Engineer: A methionine, with a histidine right beside it, marks one end of a helical site on our target, the hydrogenase maturation factor HypA from Oscillospiraceae.

Target sequence: MLCCFLFWAQGPVFFQKVSQTEKTEGSASAMHELPVVLDIIRTMEEETKKRGLKKITEIDLVIGELSSIVDESVQMYFEIAAEGTPCANAKLVFDHRPAMLQCTVCKRKFPHGKDFLCPYCGGDSVLVQGTGREFYIRSYDGGQG

Starting minibinder: QSFRYFFAEDDDDDDDERPSYLRLTMLGADGEIETSAEFEAFAGYSEERIARILARLHEKYGMLFILEPLQ

This is the structural model for those sequences.
């Protein structure tokens, strides 16, 4: 097992010889969830300071169905990144929201299915802005102890 | 006692005048770049804190990362 340290402006990065299997689910890039999780935790820390809270017990997240965000990946990163913070033991609640499409031909709106084709006329559809790709904190529970 | 708080709207009170951008790169098992993304710096995170998180992910899951500033 080889372990290399890369020092590149930001600090050490560990390189380790591991198995060659890296793309099991293609679009589920684990890295996409990490920055989002870090932003969630930063936001919760800001909220605890702003409101004088001792801990965060629940965080309600909205996830659009086209975001490619996987609940298990968010949970995995959150457990690690939240260590030592007010939200370390917070329960994550995932609220999945449908993407809405609008046909460019017949102008009908409908929930996203298995593709972007209009179920009424077979025409192409476009995403209704503000649906399907959202990822944000809707609400949270916090307290003094 | 605890209370529920809602994010009704996002008032822009962010007064960071100098946002920095970072590139986070995840390495595959063969040391090749598996994926990378550019994004606004992890706001509120020291370099040291980020390094600890990445080290913990490496320890528990074997993930390897390169983090580099883009400015």
């Amino acid at each position: 097992m080889l372990c290399c340290f890369l020092f590149w402006a930001q600090g050490p990065v560990f390189f380790q010889k591991v198995s060659q299997t890296e793309k099991t689910e293609g679009s589920a890039s684990a890295m996409h969830e990490l920055p989002v999780v870090l932003d969630i935790i930063r936001t919760m820390e800001e909220e605890t300071k702003k409101r004088g809270l001792k801990k965060i017990t629940e965080i309600d997240l909205v996830i659009g169905e086209l975001s490619s965000i996987v609940d298990e990946s968010v949970q995995m990163y959150f457990e690690i990144a939240a260590e030592g913070t007010p939200c370390a033991n917070a329960k994550l609640v995932f609220d999945h929201r449908p993407a809405m499409l609008q046909c460019t031909v017949c102008k009908r709106k409908f929930p996203h299915g298995k593709d972007f084709l209009c179920p009424y006329c077979g025409g192409d559809s476009v995403l209704v802005q503000g649906t399907g790709r959202e990822f944000y904190i809707r609400s949270y529970d916090g307290g003094q102890g | 006692q605890s209370f529920r708080y809602f994010f009704a709207e996002d008032d822009d009170d962010d007064d960071d005048e100098r946002p920095s951008y970072l590139r986070l790169t995840m390495l595959g098992a063969d040391g090749e770049i598996e994926t990378s993304a550019e994004f606004e710096a992890f706001a509120g995170y020291s370099e040291e804190r980020i390094a600890r998180i990445l080290a913990r992910l490496h320890e528990k899951y074997g993930m390897l990362f390169i983090l580099e500033p883009l400015q």

Analyst: Every structure and effect on binding here comes from computation, not experiment. Each step makes substitutions in the template, the best binder so far.

Engineer: Step one is M26E, F42P and Y45F. Met26 grazes target Met31, Phe42 rests on target Pro35 and Leu38, and Tyr45 lies against target Leu38 and Arg42, hydrogen-bonding to the Leu38 backbone.

Analyst: The set is predicted to stabilize the complex and becomes the template. In a shifted pose, Pro42 meets target Leu38, Asp39 and Arg42, Phe45 adds target Ile41, and Glu26 skims target His32. Nonpolar rings may suit this largely hydrophobic patch, though no substitution is isolated.

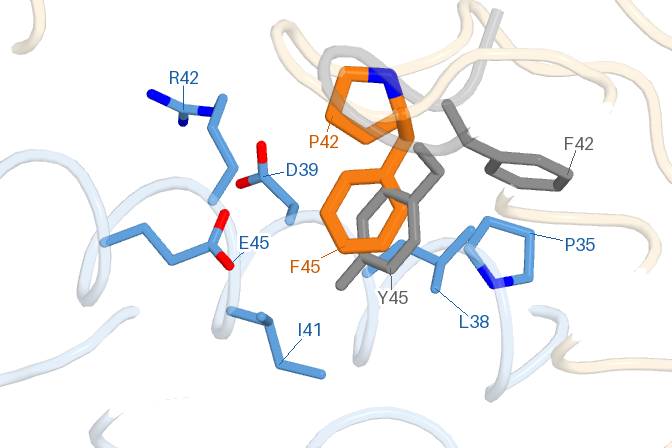
Y45F and F42P near target Leu38, Asp39, Ile41 and Arg42, with old side chains gray, new ones orange and target residues blue. The close-ups each come from a single predicted structure, whose polar contacts are dashed; the description keeps to bonds found in a majority of the models.

Engineer: What about R23S, A55P and L64I? None of the old residues touches the target steadily.

Analyst: A weaker binder is expected. The replacements make no lasting contact either. Pro55 may distort the binder's helix, since proline lacks the backbone hydrogen that helices use.

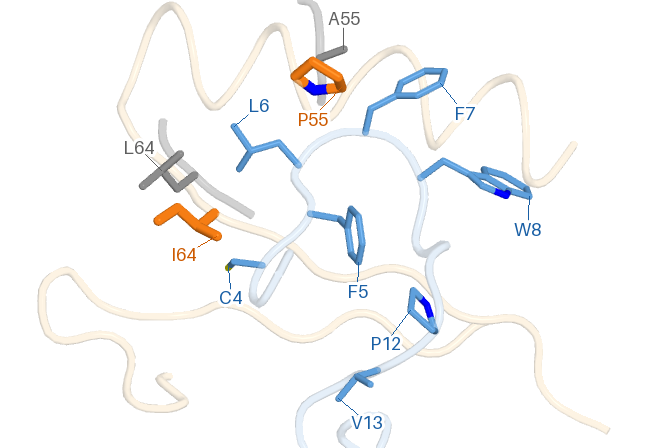
L64I and A55P, with target Phe5, Leu6, Phe7 and Trp8.

Engineer: Next come P42G, H58Q and L67V. Pro42 contacts target Leu38, Asp39 and Arg42, His58 target Pro12, and Leu67 target Phe15.

Analyst: They are predicted to destabilize the complex. Gly42 only brushes target Arg42, and the other two lose their partners. Lost packing is the likely cause, perhaps with a looser loop.

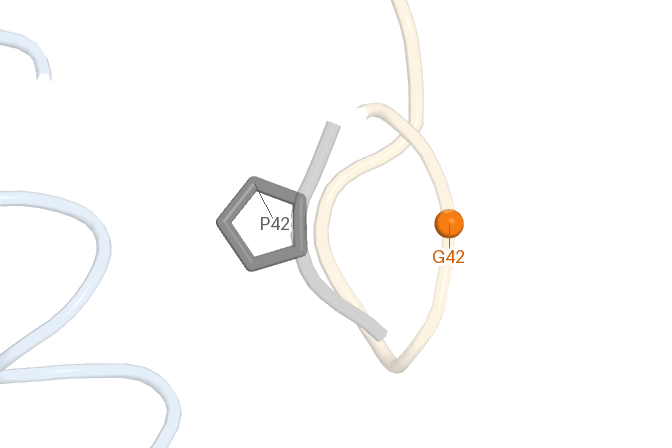
P42G, with the old binder laid onto the new pose.

Engineer: And S36R with F39N? Ser36 grazes target Ser29, and Phe39 sits on target Pro35.

Analyst: Expect a much weaker binder. Arg36 finds no partner. Asn39 still reaches target Pro35, but a small amide probably covers it less well than an aromatic ring. Binder Ile50 also leaves target Leu38.

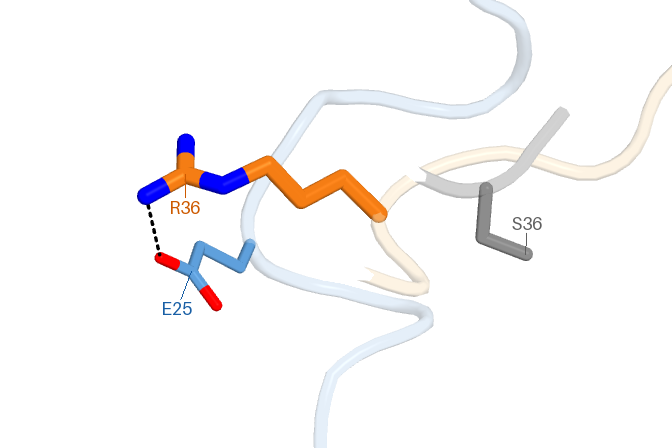
S36R near target Glu25, with the old binder overlaid on the new pose.

Engineer: Take S36A, P42Y, A43S and F45Y. Ser36 skims target Ser29, while the other three share target Arg42, with Pro42 also on Leu38 and Asp39, and Phe45 on Leu38 and Ile41.

Analyst: Predicted binding weakens. Ala36 makes no contact, and Tyr42 and Ser43 hardly reach target Arg42. Tyr45 regains the hydrogen bond to the target's Leu38 backbone but loses Ile41. That bond apparently cannot repay the lost packing.

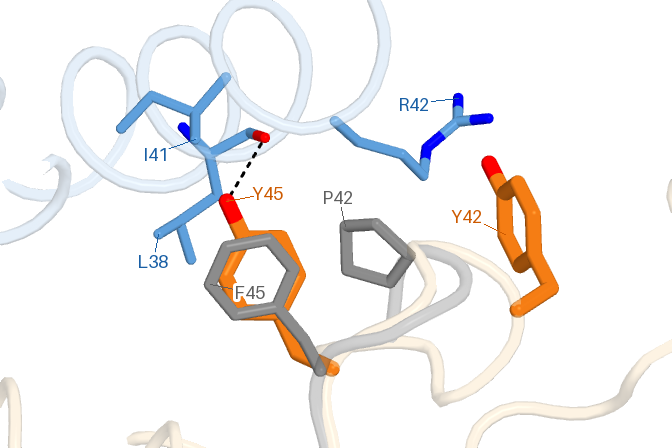
F45Y and P42Y beside target Leu38, Ile41 and Arg42, with the old binder superimposed.

Engineer: Now R4N, F39W, R56K and M63T. On the target, Arg4 forms salt bridges with Glu58, Asp60 and Asp141, Phe39 covers Pro35, Arg56 contacts Ile80 and Glu83, and Met63 lies on Met76 and Tyr77.

Analyst: The combination is predicted to destabilize the complex. Trp39 and Lys56 keep their partners, while Asn4 and Thr63 have none. Threonine may be too short and polar for the hydrophobic patch, but several contacts vanish together, so the cause is uncertain.

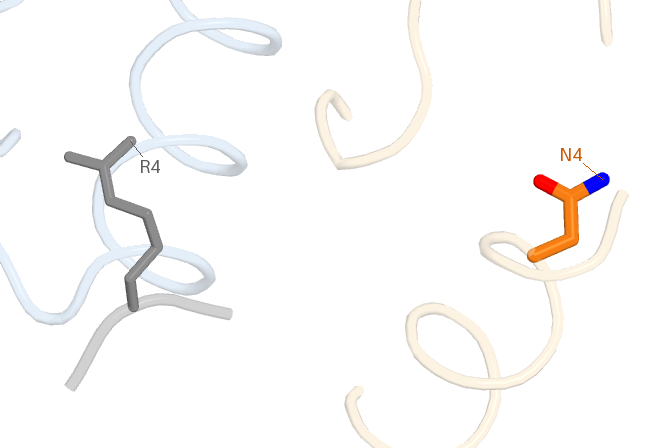
R4N, with the old binder placed on the new pose.

Engineer: How do E34L, T35A, S36E and A37I fare? Of these strand residues, only Ser36 reaches the target, faintly, at Ser29.

Analyst: This variant is expected to be a stronger binder and is the new template. Ala35 settles on target Met31, Ile37 spans target Met31 and Pro35, Glu36 brushes that methionine, and Leu34 has no steady partner. The likely gain is nonpolar cover for the start of the target helix.

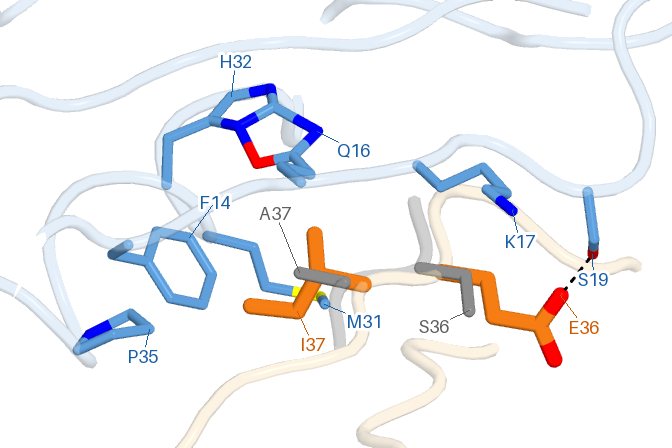
A37I and S36E near target Lys17, Met31, His32 and Pro35, with the old binder overlaid.

Engineer: Consider E36P, P42A and F45Y. Glu36 skims target Met31. Pro42 and Phe45 share target Leu38 and Arg42, reaching Asp39 and Ile41 respectively.

Analyst: They are predicted to destabilize the complex sharply. Pro36 has no contact, Ala42 scarcely meets target Arg42, and Tyr45 again trades target Ile41 for the backbone hydrogen bond. Binder Leu24 and Ile37 slip off target Met31, possibly because proline disturbs the strand.

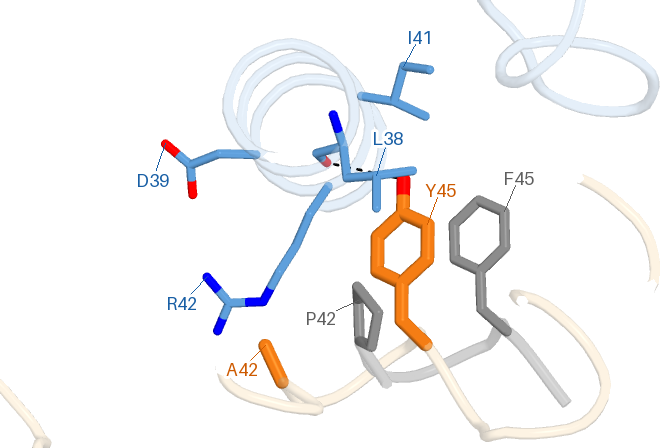
F45Y and P42A against target Leu38, Asp39, Ile41 and Arg42.

Engineer: What of D13R, E36Q and M63L? Asp13 lies near the like-charged target Glu46, Glu36 grazes target Met31, and Met63 touches target Met76 and Tyr77.

Analyst: Predicted stability is essentially unchanged, so the template stays. Arg13 and Gln36 have no steady partners, and Leu63 keeps target Met76. Leucine seems an adequate hydrophobic stand-in, unless opposing effects cancel.

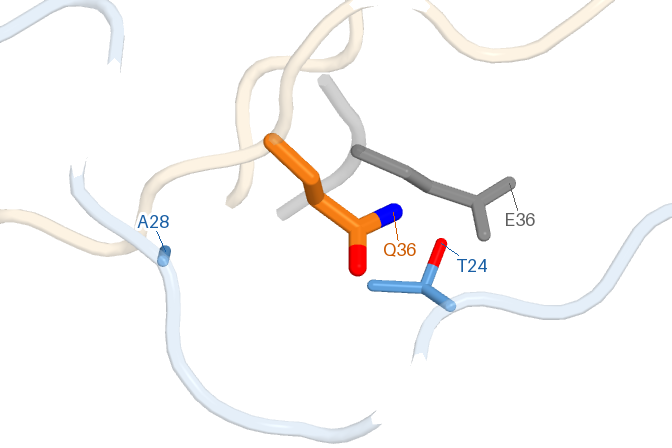
E36Q near target Thr24 and Ala28, with the old binder superimposed.

Engineer: Then E40K and I53W? Glu40 has no stable contact, and Ile53 rests on target Ala81.

Analyst: The result is expected to be a far weaker binder. Lys40 stays unpaired, yet Trp53 touches target Leu34, Val37, Leu38, Tyr77, Ile80 and Ala81, and hydrogen-bonds to the Tyr77 backbone. More contact need not mean a better fit: the large ring may wedge the partners out of position, and binder Pro42 does lose target Asp39.

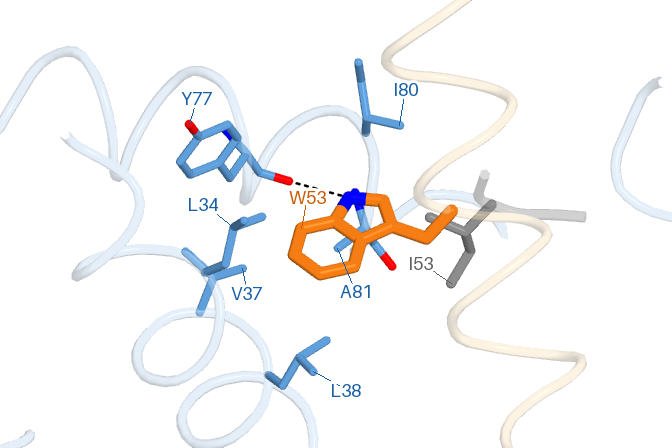
I53W among target Leu34, Val37, Leu38, Tyr77, Ile80 and Ala81.

Engineer: Next are F3I, A35I, E36D and F39Y. Phe3 shares a backbone hydrogen bond with target Gly142, Ala35 and, faintly, Glu36 touch target Met31, and Phe39 covers target Pro35.

Analyst: A large destabilization is predicted. Ile3 and Tyr39 retain their contacts, Asp36 has none, and Ile35 meets target His32 instead. Binder Leu24 and Ile37 also abandon target Met31, suggesting that the bulkier residue at 35 displaces the strand.

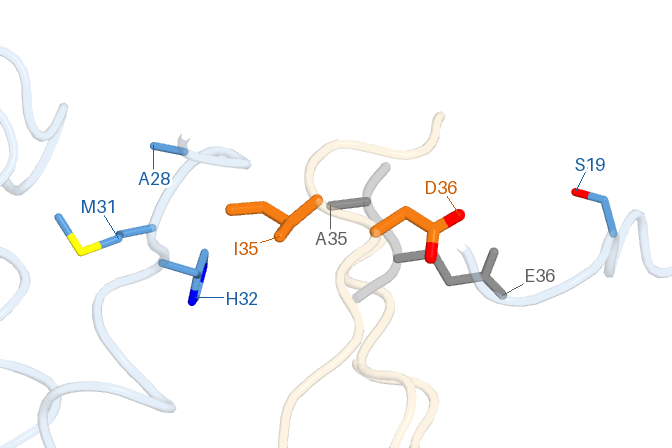
E36D and A35I near target Ala28, Met31 and His32.

Engineer: And S2P with R4E? Ser2 brushes target Thr57, Gly142 and Gly143. Arg4 has salt bridges to target Glu58, Asp60 and Asp141, plus a hydrogen bond to target Ser139.

Analyst: The pair is predicted to stabilize the complex and is carried into the template. Neither new residue holds the target, and binder Phe3 and Tyr5 lose contacts too. Those losses don't explain the gain, though they suggest the tail's grip is dispensable.

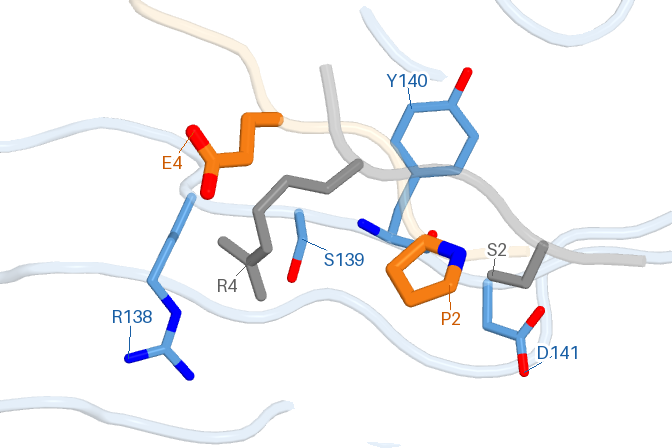
R4E and S2P near target Ser139, Tyr140 and Asp141, with the old binder overlaid.

Engineer: What happens with F7M, E38D and F65G? Phe7 now has no steady partner, Glu38 skims target Phe7 and Lys17, and Phe65 lies on target Met31.

Analyst: A weaker binder is expected. None of the replacements keeps in touch with the target. Glycine at 65 plausibly uncovers the methionine and loosens the binder's sheet.

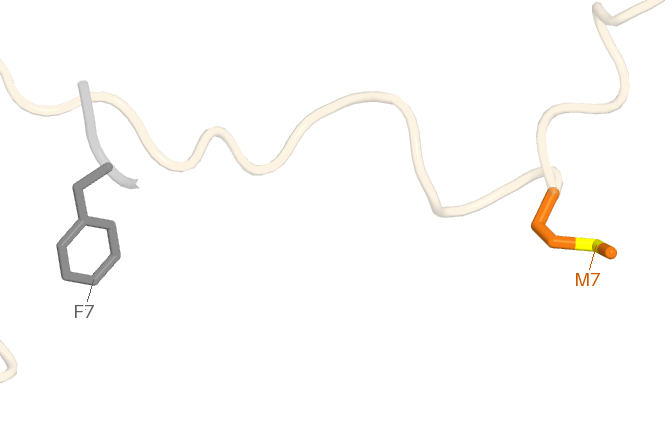
F7M, with the old binder laid over the new pose.

Engineer: How about D16A and I33P? Asp16 is unengaged, and Ile33 makes a backbone hydrogen bond to target Thr24.

Analyst: Predicted binding hardly moves, and the template stands. Ala16 stays unengaged, Pro33 only grazes target Thr24, and binder Tyr61 picks up target Ile80. That hydrogen bond probably contributes little.

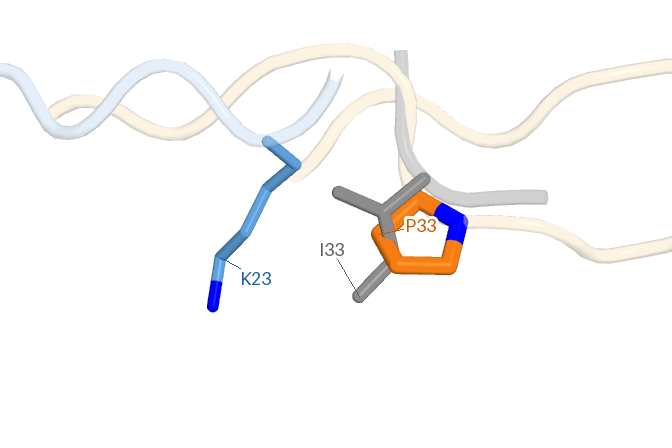
I33P beside target Lys23.

Engineer: Take E4R, E36S and I37A. Glu4 is unpaired, Glu36 brushes target Thr21, Lys23 and Met31, and Ile37 spans target Met31 and Pro35.

Analyst: These are predicted to destabilize the complex, which adopts a different pose. Arg4 recovers its salt bridges, but Ser36 and Ala37 merely skim target Met31. The tail's charge pairs apparently cannot make up for the missing hydrophobic cover.

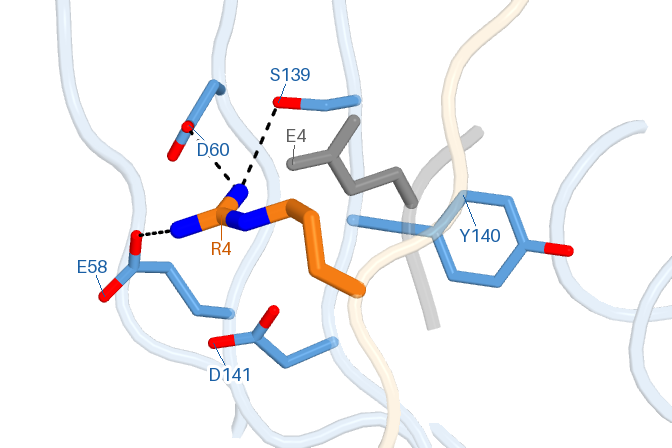
E4R with target Glu58, Asp60, Ser139 and Asp141, with the old binder superimposed.

Engineer: And L34Q, E36D and L57I? Leu34 makes a backbone hydrogen bond to target Thr24, Glu36 grazes target Thr21, Lys23 and Met31, and Leu57 contacts target Tyr77 and Ile80.

Analyst: The variant is expected to bind about as well, despite a different pose, and is not adopted. Gln34 and Asp36 lack steady contacts, while Ile57 keeps both partners and adds target Met76. Either aliphatic side chain seems to suit that surface.

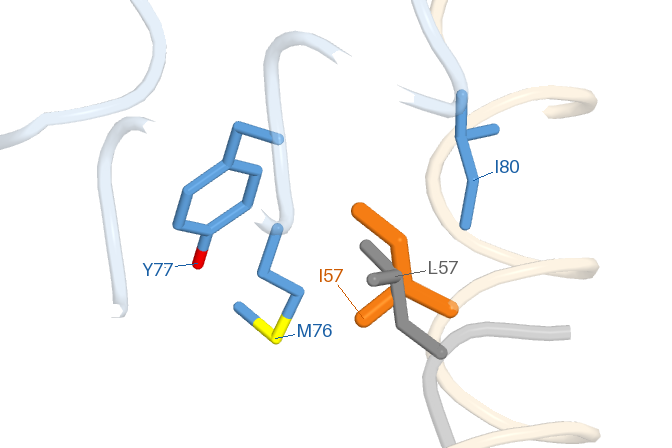
L57I against target Met76, Tyr77 and Ile80, with the old binder overlaid.

Engineer: What about E40P and R49K? Glu40 lightly touches target Lys17, and Arg49 forms a salt bridge with target Glu45.

Analyst: They are predicted to destabilize the complex severely. Neither replacement holds a contact, and binder Phe45 leaves target Arg42. Lysine may lack arginine's reach, or proline may distort the strand; the two effects cannot be separated.

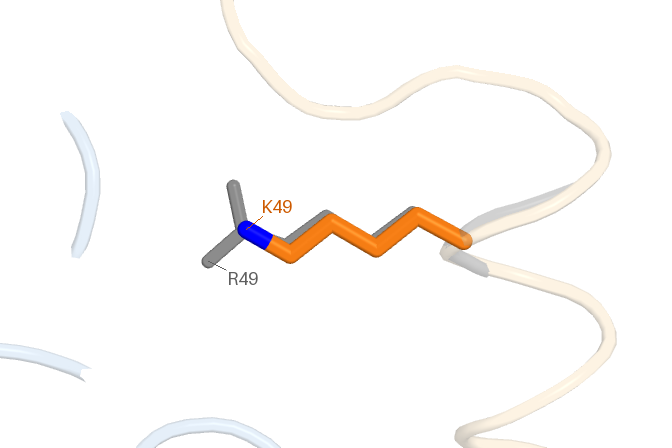
R49K, with the old binder set onto the new pose.

Engineer: Which design is best overall?

Analyst: The template from step twelve, carrying S2P, R4E, M26E, E34L, T35A, S36E, A37I, F42P and Y45F. It is expected to be a much stronger binder than the start, with a confidently modelled interface.

Final sequence: QPFEYFFAEDDDDDDDERPSYLRLTELGADGEILAEIEFEAPAGFSEERIARILARLHEKYGMLFILEPLQ

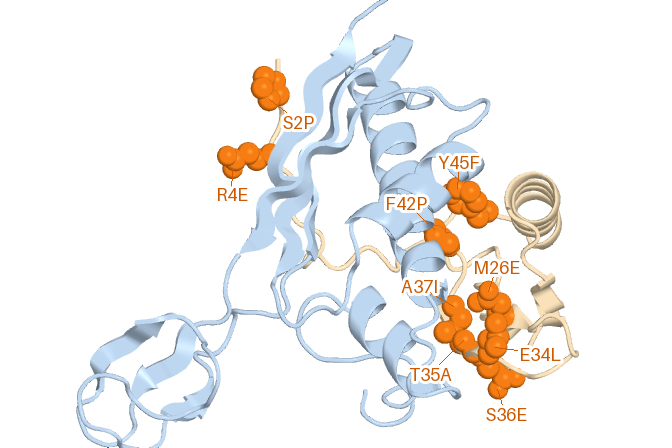
The whole final complex, with the target pale blue, the binder pale orange and side chains that differ from the start as orange spheres.

Engineer: So what does this target want?

Analyst: The predictions favor well-fitted nonpolar cover for its helices. Target Met31 and Pro35 take binder Leu24, Ile37, Phe39 and Phe65, with a small residue at binder position 35. Target Leu38, Ile41 and Arg42 suit the binder's Pro42 and Phe45 pairing, with Ile50 alongside. The target surface from Met76 to Ala81 takes Ile53 and medium-sized hydrophobic side chains at binder positions 57 and 63. At the rim, binder Arg49, Arg56 and Lys60 supply positive charges for target Glu45, Glu83 and Glu79.

The tail's salt bridges look unnecessary. Although substitutions always come in groups, the predictions argue against tryptophan at binder position 53, proline within the binder's strands or helix, and shrinking the side chains that cover target Met31.